The target is a RelE/ParE family toxin of a type II toxin-antitoxin system: MTRQRARIAFSDAAAKQVEAITSEAELHALDRALVVISVDPEAGELLPGEPAHPRLREYTDTIERVRLLYWTSALGTVIVVAYVEV

The starting binder is an antibody Fv: VH: EVQLVQSGAEVKKPGESLKISCKGSGYTSTVTLDGWVRQMPGKGLEWMGDIRTLYNRTTYSEKFKVQVTISADKSISTAYLQWSSLKASDTAMYYCARPGDSVVMPGNQIFGYWGQGTLVTVSS VL: DIVMTQTPLSLSVTPGQPASISCRSSQSLLNKRGNTLLHWYLQKPGQSPQLLIYKVSNRDSGVPDRFSGSGSGTDFTLKISRVEAEDVGVYYCSQNVQQPWTFGQGTKVEIK

Predicted starting complex, target first:
Amino acid sequence: MTRQRARIAFSDAAAKQVEAITSEAELHALDRALVVISVDPEAGELLPGEPAHPRLREYTDTIERVRLLYWTSALGTVIVVAYVEV
Amino acid sequence: EVQLVQSGAEVKKPGESLKISCKGSGYTSTVTLDGWVRQMPGKGLEWMGDIRTLYNRTTYSEKFKVQVTISADKSISTAYLQWSSLKASDTAMYYCARPGDSVVMPGNQIFGYWGQGTLVTVSS
Amino acid sequence: DIVMTQTPLSLSVTPGQPASISCRSSQSLLNKRGNTLLHWYLQKPGQSPQLLIYKVSNRDSGVPDRFSGSGSGTDFTLKISRVEAEDVGVYYCSQNVQQPWTFGQGTKVEIK
Repeated sequence: MTRQRARIAFSDAAAKQVEAITSEAELHALDRALVVISVDPEAGELLPGEPAHPRLREYTDTIERVRLLYWTSALGTVIVVAYVEV
Repeated sequence: EVQLVQSGAEVKKPGESLKISCKGSGYTSTVTLDGWVRQMPGKGLEWMGDIRTLYNRTTYSEKFKVQVTISADKSISTAYLQWSSLKASDTAMYYCARPGDSVVMPGNQIFGYWGQGTLVTVSS
Repeated sequence: DIVMTQTPLSLSVTPGQPASISCRSSQSLLNKRGNTLLHWYLQKPGQSPQLLIYKVSNRDSGVPDRFSGSGSGTDFTLKISRVEAEDVGVYYCSQNVQQPWTFGQGTKVEIK
């Protein structure tokens, strides 16, 4: 099965966090992080599990100072970003 | 390999509308940004604005903010530049540009890929 | 707006000789994350611009090592150690540390 790159979606909360970003440097850091997880949805560390869906991963880039919390769809075709910190 | 293919040259009259396109193919990573650059005849390069397609954030140079609309259709990897009413002073070459592949290198907002250009001629 | 000023605006070079292009910005191109966002492009006759050097000194893929960039703060230089016929065109410096993203006026390089 040929795997396509995962599509990126945002929760309402994460979308508001993104809308609040005004710095070019922060937008650049966010864009880079989104590319990383779209290419490799498992790049983020799986966080300790709660029975509640979805299971979250945390991607951190300490150099660019960006942190994403996200989960992937069952087939790995969609990534939902739940939290953005830049 | 990565290619940006723009729509063909246009000859228009003042007051007419126009929408030109830039379609990308061959990317190994997710496209994050599509920028538009104007080059007036015999002149240098001017950044017009861009769209960050992952979250639909459009940014314009103040010079162009009222003059054009930038949009994208992610499903076909295509960005657009649109005028509602062309002026003779819009006669120029228009390039789309996108960040280079950033899988290895930070800096994916640096225009590493450029379309072939769309020549727009507006005359009476 | 950050104004980018190139000198010279035109340069005529004998093949095999070096060339040097200066770019001065009206303010520092160092961003908050420690990157200096100064880039060089070449537009060959009848062609689209192409990236040569990004972040001051990094050559883009496929760019010959006769091209080198240097500088800091507000003063930057592109050097071509031995100009070849294929290097003819207009060279632009640019910044994207803040909007609007701006370009220098261009330096036309010709072979004499």

The site centres on the target's helical stretch from Glu24 to Val39, flanked by a strand bearing Arg7, Ile8 and Phe10 and an acidic patch at Asp61 and Glu64. The heavy chain (HC) makes most of the contacts, and the light chain (LC) reaches target Glu24 and Glu64. Binder residues carry their chain label, and numbering is sequential along each chain. All structures and binding changes are computational predictions, not observations. Each round mutates the template, the best design so far.

## Round 1: HC Arg57→Leu/Gly107→Ala

HC Arg57 hydrogen-bonds to the backbone of target Val18 and Ile21 and rests against Leu27, while the HC Gly107 backbone bonds to target His28. The double variant is predicted to lose much of its affinity and is discarded.

It cannot be placed reliably on the target. Leucine's side chain donates no hydrogen bonds, a plausible cause, although the two mutations are not tested separately.

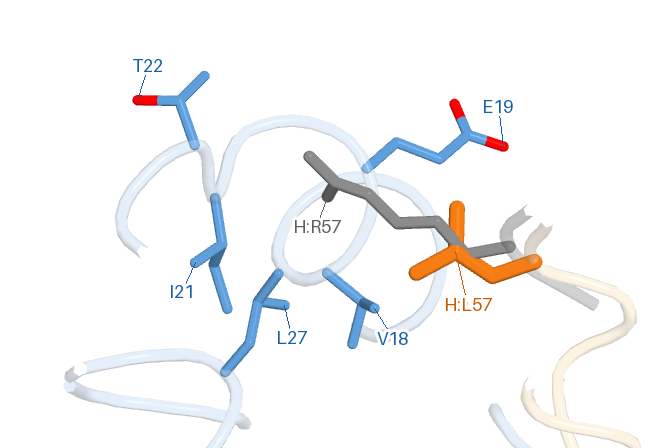
HC Arg57→Leu overlaid on the template's pose near target Val18, Ile21 and Leu27, with the old side chain gray, the new one orange and target residues blue. Here and below, any dashes link polar atoms that lie close in one sampled model; only those that persist from model to model count as bonds in the text.

## Round 2: HC Gly107→His

This mutation alters only the glycine whose backbone bonds to target His28. In the modelled complex, the variant binds about as favorably as the template, which is retained.

The histidine finds no lasting contact, suggesting that the backbone bond is dispensable and that a larger residue is tolerated.

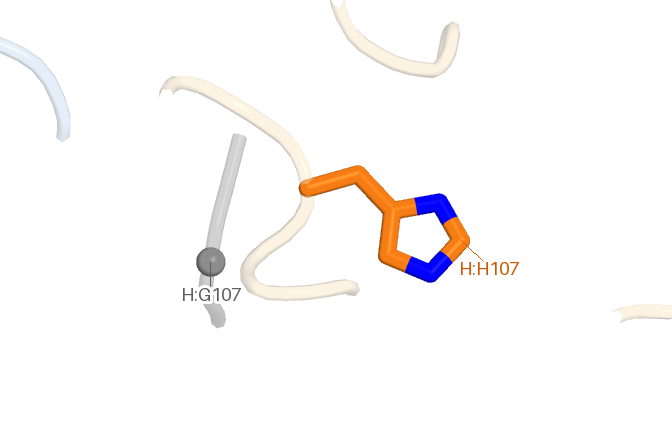
HC Gly107→His, with the template overlaid on the new pose and no target residue near enough to draw.

## Round 3: HC Ser29→Asp/Gly107→Tyr

HC Ser29 only grazes target Arg5, Val35 and Val39, and HC Gly107 bonds to target His28. Adding both mutations should leave predicted binding little different, and neither is kept.

The aspartate brushes target Arg5 and the tyrosine brushes His28, against which HC Gln109 no longer packs. Both new side chains seem too loosely engaged to matter.

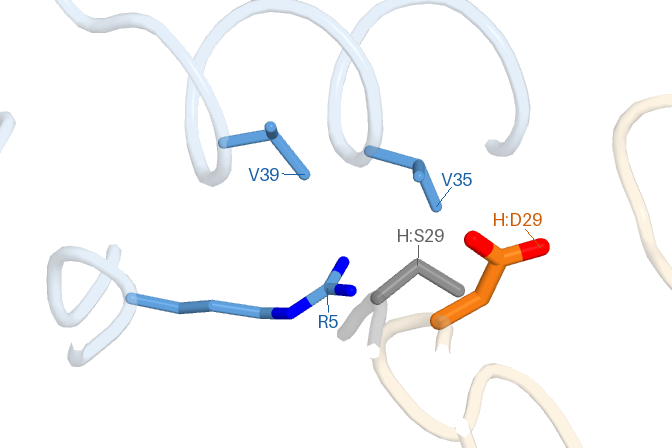
HC Ser29→Asp with target Arg5, Val35 and Val39.

## Round 4: HC Tyr27→Leu/Arg57→Tyr

HC Tyr27 has marginal contact with target Arg5, whereas HC Arg57 holds the target backbone at Val18 and Ile21. The calculations indicate that this pair strongly disfavors complex formation, so the template stands.

No dependable arrangement emerges. As in round 1, losing a flexible, positive hydrogen-bond donor at HC position 57 is the likelier cause, though the other mutation may contribute.

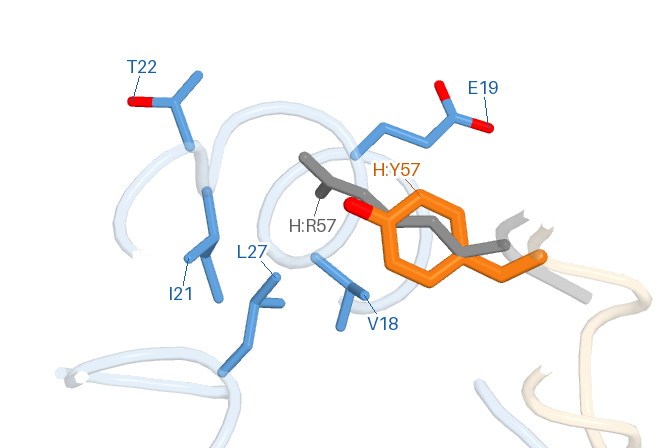
HC Arg57→Tyr overlaid on the template's pose near target Val18, Ile21 and Leu27.

## Round 5: HC Gly107→Arg

Arginine replaces the glycine bonded to target His28. The variant is expected to lose affinity and is set aside.

Its position on the target is uncertain. Since histidine and tyrosine are tolerated here, bulk alone is a poor explanation; positive charge may be unwelcome on a surface that carries target Arg32.

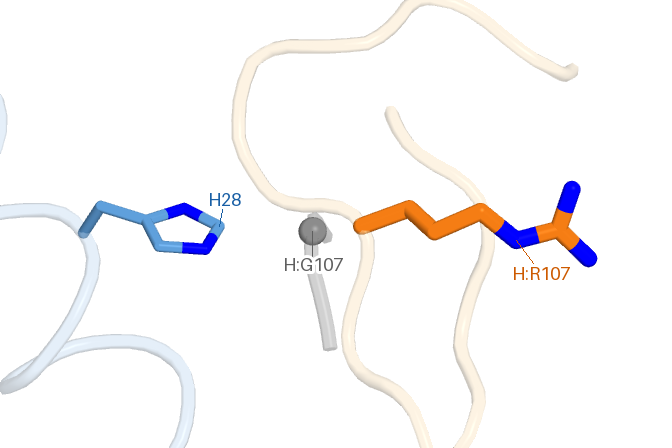
HC Gly107→Arg overlaid on the template's pose beside target His28.

## Round 6: HC Thr28→Glu/Asn108→Glu

HC Thr28 lies against target Arg5 and makes a backbone hydrogen bond to it, while HC Asn108 touches target Arg32. In the modelled complex, the variant binds more favorably and becomes the template.

The binder shifts. HC Glu28 has no stable partner and HC Glu108 merely skims target His28, so their direct contacts do not explain the gain. Elsewhere, HC Arg57 adds a bond to the target Glu19 backbone, HC Thr59 bonds to target Glu24, and HC Arg52 packs against target Asp31 instead of Leu27. HC Gln109 loses its packing with target His28, and LC Gln99 its bond to target Glu24. The benefit may come from this resettling, and neither mutation can be credited alone.

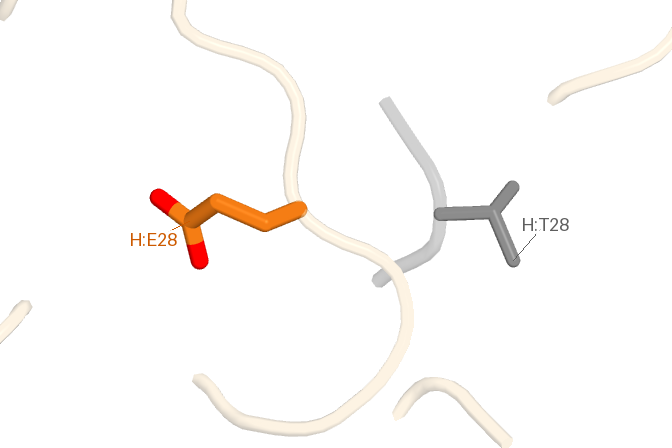
HC Thr28→Glu, with the previous template overlaid on the new pose and no target residue near enough to draw.

## Round 7: HC Arg57→Lys

HC Arg57 now bonds to the backbone of target Val18, Glu19 and Ile21 and touches Leu27. Substituting lysine should make computed binding tighter, and the mutation is carried forward.

Lysine keeps the bonds to target Glu19 and Ile21 and leans on Glu19. HC Arg52 regains target Leu27 and LC Gln99 its bond to target Glu24, although HC Tyr55 loses target Leu34. A compact ammonium group may satisfy the backbone carbonyls while letting its neighbours settle better.

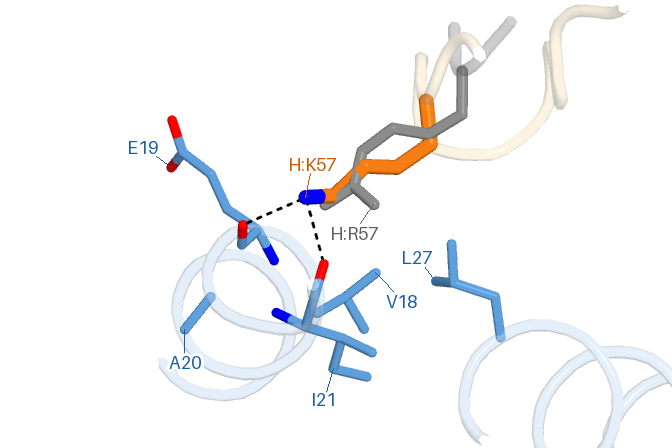
HC Arg57→Lys with target Val18, Glu19, Ile21 and Leu27.

## Round 8: HC Val31→Phe/LC Arg33→Trp

HC Val31 sits against target Asp31 and Leu34. LC Arg33 forms salt bridges with target Asp61 and Glu64 and lies along Ile63 and the like-charged Arg32. By calculation, the pair strongly disfavors complex formation, and it is dropped.

Phenylalanine contacts target Leu34, Val35 and Ser38. Tryptophan still touches target Arg32 and Glu64 but cannot pair charges. LC Lys32 gains a salt bridge to target Glu64, while HC Asp101 loses one to target Arg5. Lost charge pairing, added bulk or both could be responsible.

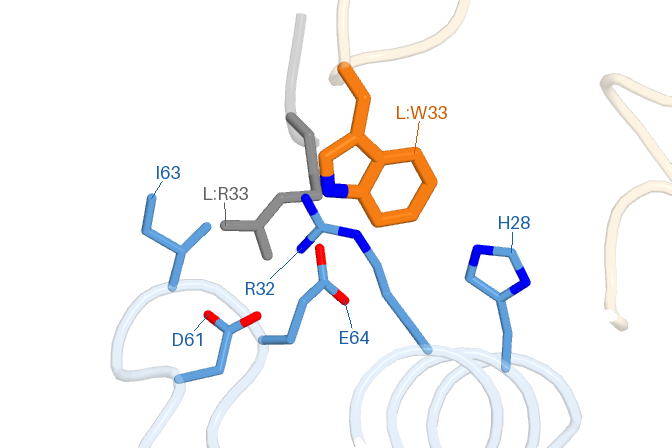
LC Arg33→Trp with target Arg32, Asp61, Ile63 and Glu64.

## Round 9: HC Arg52→His

HC Arg52 forms salt bridges with target Glu24 and Asp31 and lies across Leu27 between them. The histidine variant is predicted to suffer a large loss of affinity and is not kept.

No trustworthy complex results. Histidine, shorter and mostly uncharged, probably cannot span acids set two helical turns apart.

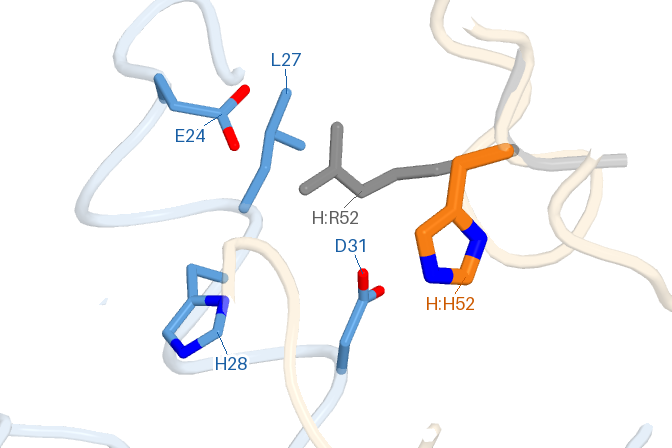
HC Arg52→His overlaid on the template's pose near target Glu24, Leu27 and Asp31.

## Round 10: LC Arg33→Gln

Here the arginine paired with target Asp61 and Glu64 changes alone. In the modelled complex, the variant binds less favorably than the template, which stays.

Glutamine offers only a hydrogen bond to target Glu64. HC Tyr55 recovers target Leu34, but HC Pro106 leaves target Val35. Together with round 8, this suggests that the acidic patch prefers a positive partner despite target Arg32 nearby.

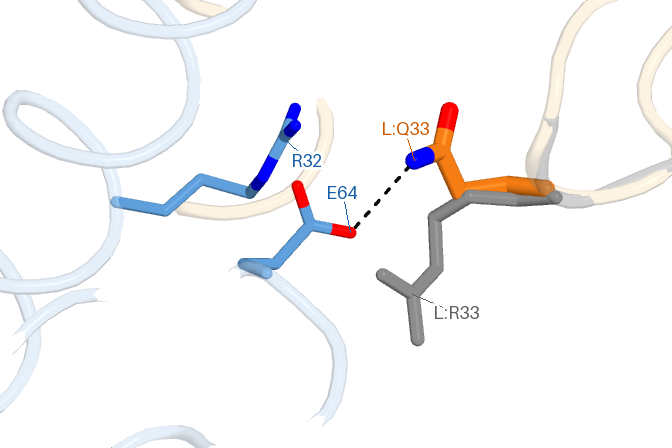
LC Arg33→Gln near target Arg32 and Glu64, with the template overlaid on the new pose.

## Round 11: HC Val31→Leu/Tyr55→Asn

HC Val31 touches target Asp31 and Leu34. HC Tyr55 nestles among target Val18, Leu27 and Leu30 and hydrogen-bonds to Asp31. These mutations should make predicted binding far weaker, and both are rejected.

The variant has no well-defined placement. Asparagine presumably cannot cover the hydrophobic surface as the aromatic ring does. Enlarging HC Val31, as also happens in round 8, may add to the cost.

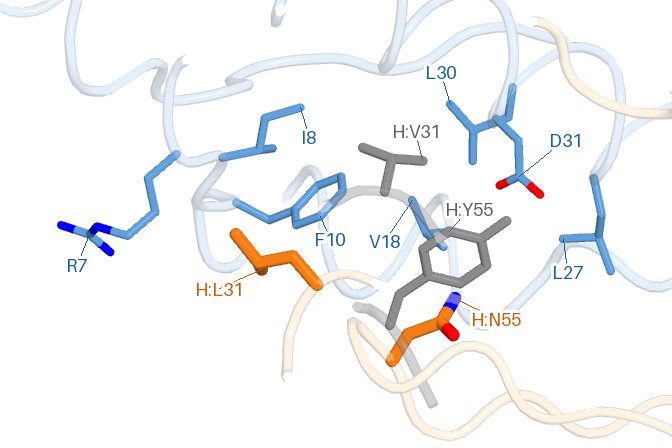
HC Val31→Leu/Tyr55→Asn overlaid on the template's pose near target Ile8, Phe10, Val18, Leu27, Leu30 and Asp31.

## Round 12: HC Arg52→Ala

Alanine replaces the arginine linking target Glu24 and Asp31. The calculations indicate that this heavily disfavors complex formation, leaving the template unchanged.

Again the binding geometry is unresolved. A methyl group supplies neither charge nor reach, and the agreement with round 9 points to HC Arg52 as an anchor.

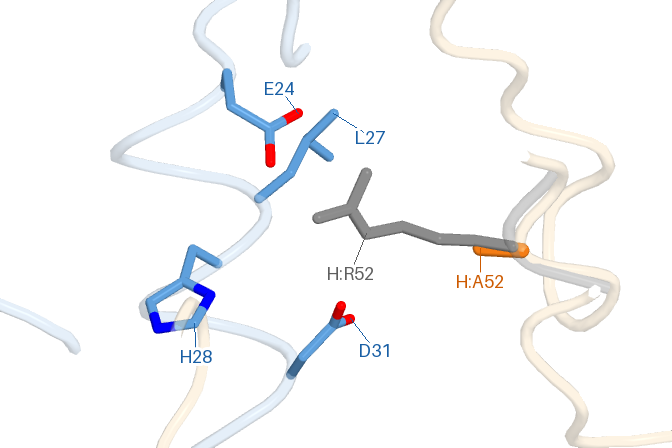
HC Arg52→Ala overlaid on the template's pose near target Glu24, Leu27 and Asp31.

## Round 13: HC Pro106→Leu

HC Pro106, in CDR-H3, rests on target Val35. The leucine variant is expected to gain affinity and becomes the template.

Leucine touches the same valine, while HC Arg52 loses packing with target Asp31 and LC Gln99 its bond to target Glu24. The contacts do not explain the gain; a better hydrophobic fit or a less constrained loop is possible.

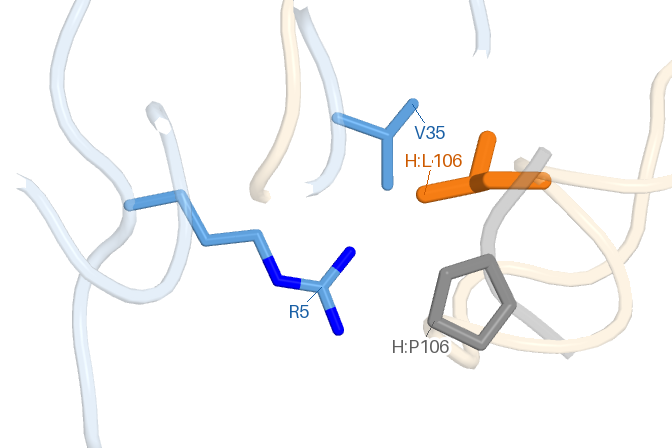
HC Pro106→Leu near target Arg5 and Val35, with the previous template overlaid on the new pose.

## Round 14: HC Thr30→Asp/LC Gln99→Lys

HC Thr30 scarcely reaches target Arg7 and Ile8, and LC Gln99 lies against target Glu24. In the modelled complex, the variant binds more favorably, and both mutations are adopted.

The aspartate forms a salt bridge with target Arg7 and bonds to the Ile8 backbone, while the lysine pairs with target Glu24. HC Arg52 again packs against target Asp31, and HC Thr59 bonds to target Glu24. Charge complementarity is the likely reason, though each mutation's share is unknown.

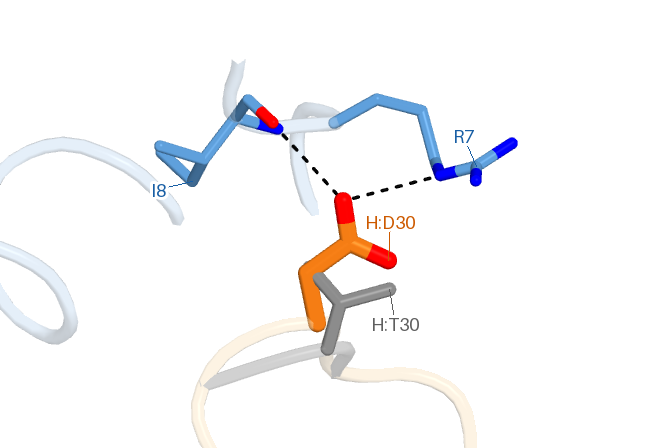
HC Thr30→Asp with target Arg7 and Ile8.

## Round 15: HC Lys57→Met

HC Lys57 bonds to the backbone of target Glu19 and Ile21 and touches Leu27. Methionine should make computed binding much weaker, so lysine stays.

Methionine lies against target Val18, Glu19 and Leu27 without hydrogen bonding. HC Tyr55 gains target Leu34, but HC Asp30 loses its salt bridge and HC Val31 parts from target Asp31 and Leu34. Because methionine resembles lysine in size, the charged, hydrogen-donating tip appears to be what matters.

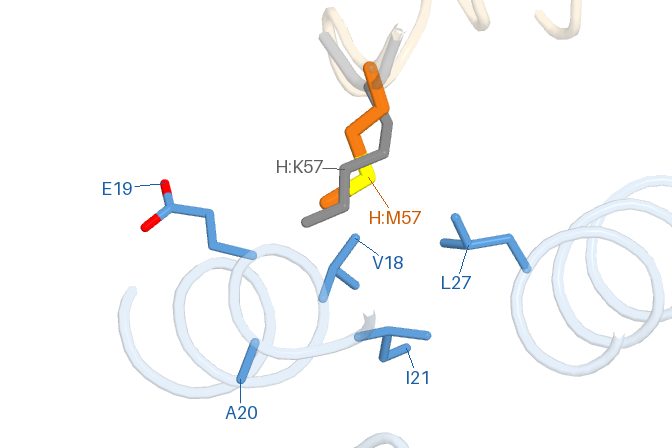
HC Lys57→Met with target Val18, Glu19, Ile21 and Leu27.

## What the predictions favor

The best design is that of round 14, predicted to bind far better than the start. It carries HC Thr28→Glu/Thr30→Asp/Arg57→Lys/Pro106→Leu/Asn108→Glu and LC Gln99→Lys: VH: EVQLVQSGAEVKKPGESLKISCKGSGYESDVTLDGWVRQMPGKGLEWMGDIRTLYNKTTYSEKFKVQVTISADKSISTAYLQWSSLKASDTAMYYCARPGDSVVMLGEQIFGYWGQGTLVTVSS VL: DIVMTQTPLSLSVTPGQPASISCRSSQSLLNKRGNTLLHWYLQKPGQSPQLLIYKVSNRDSGVPDRFSGSGSGTDFTLKISRVEAEDVGVYYCSQNVQKPWTFGQGTKVEIK

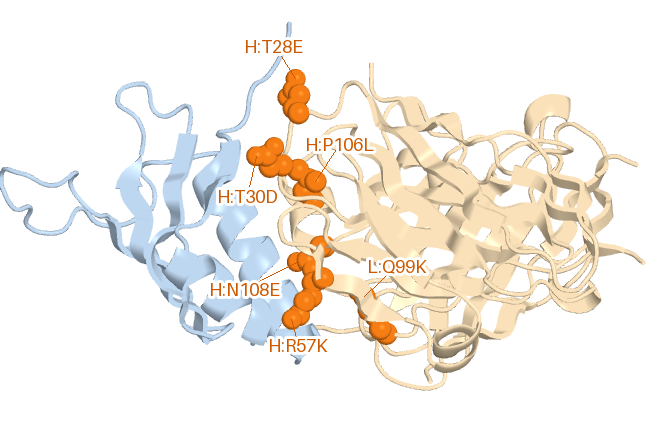
The final complex, with the target pale blue, the binder pale orange and side chains that differ from the start as orange spheres.

The predictions favor an interface built on CDR-H2: HC Arg52 spanning target Glu24 and Asp31, aromatic HC Tyr55 on the hydrophobic patch, and a positive donor at HC position 57, preferably lysine, facing the target backbone. Around this core they favor opposite charges, with LC Arg33 at target Asp61 and Glu64, LC Lys99 at target Glu24, and HC Asp30 at target Arg7. In the final model, HC Glu108 also pairs with target Arg32 and HC Glu28 touches target Arg3, although these last four binder residues are introduced only in pairs. Leucine at HC position 106 suits target Val35.

The predictions argue against neutral replacements at HC positions 52 and 57 or LC position 33, and against arginine at the otherwise tolerant HC position 107. Less certainly, since the evidence comes from double mutations, they also discourage shrinking HC Tyr55 or enlarging HC Val31.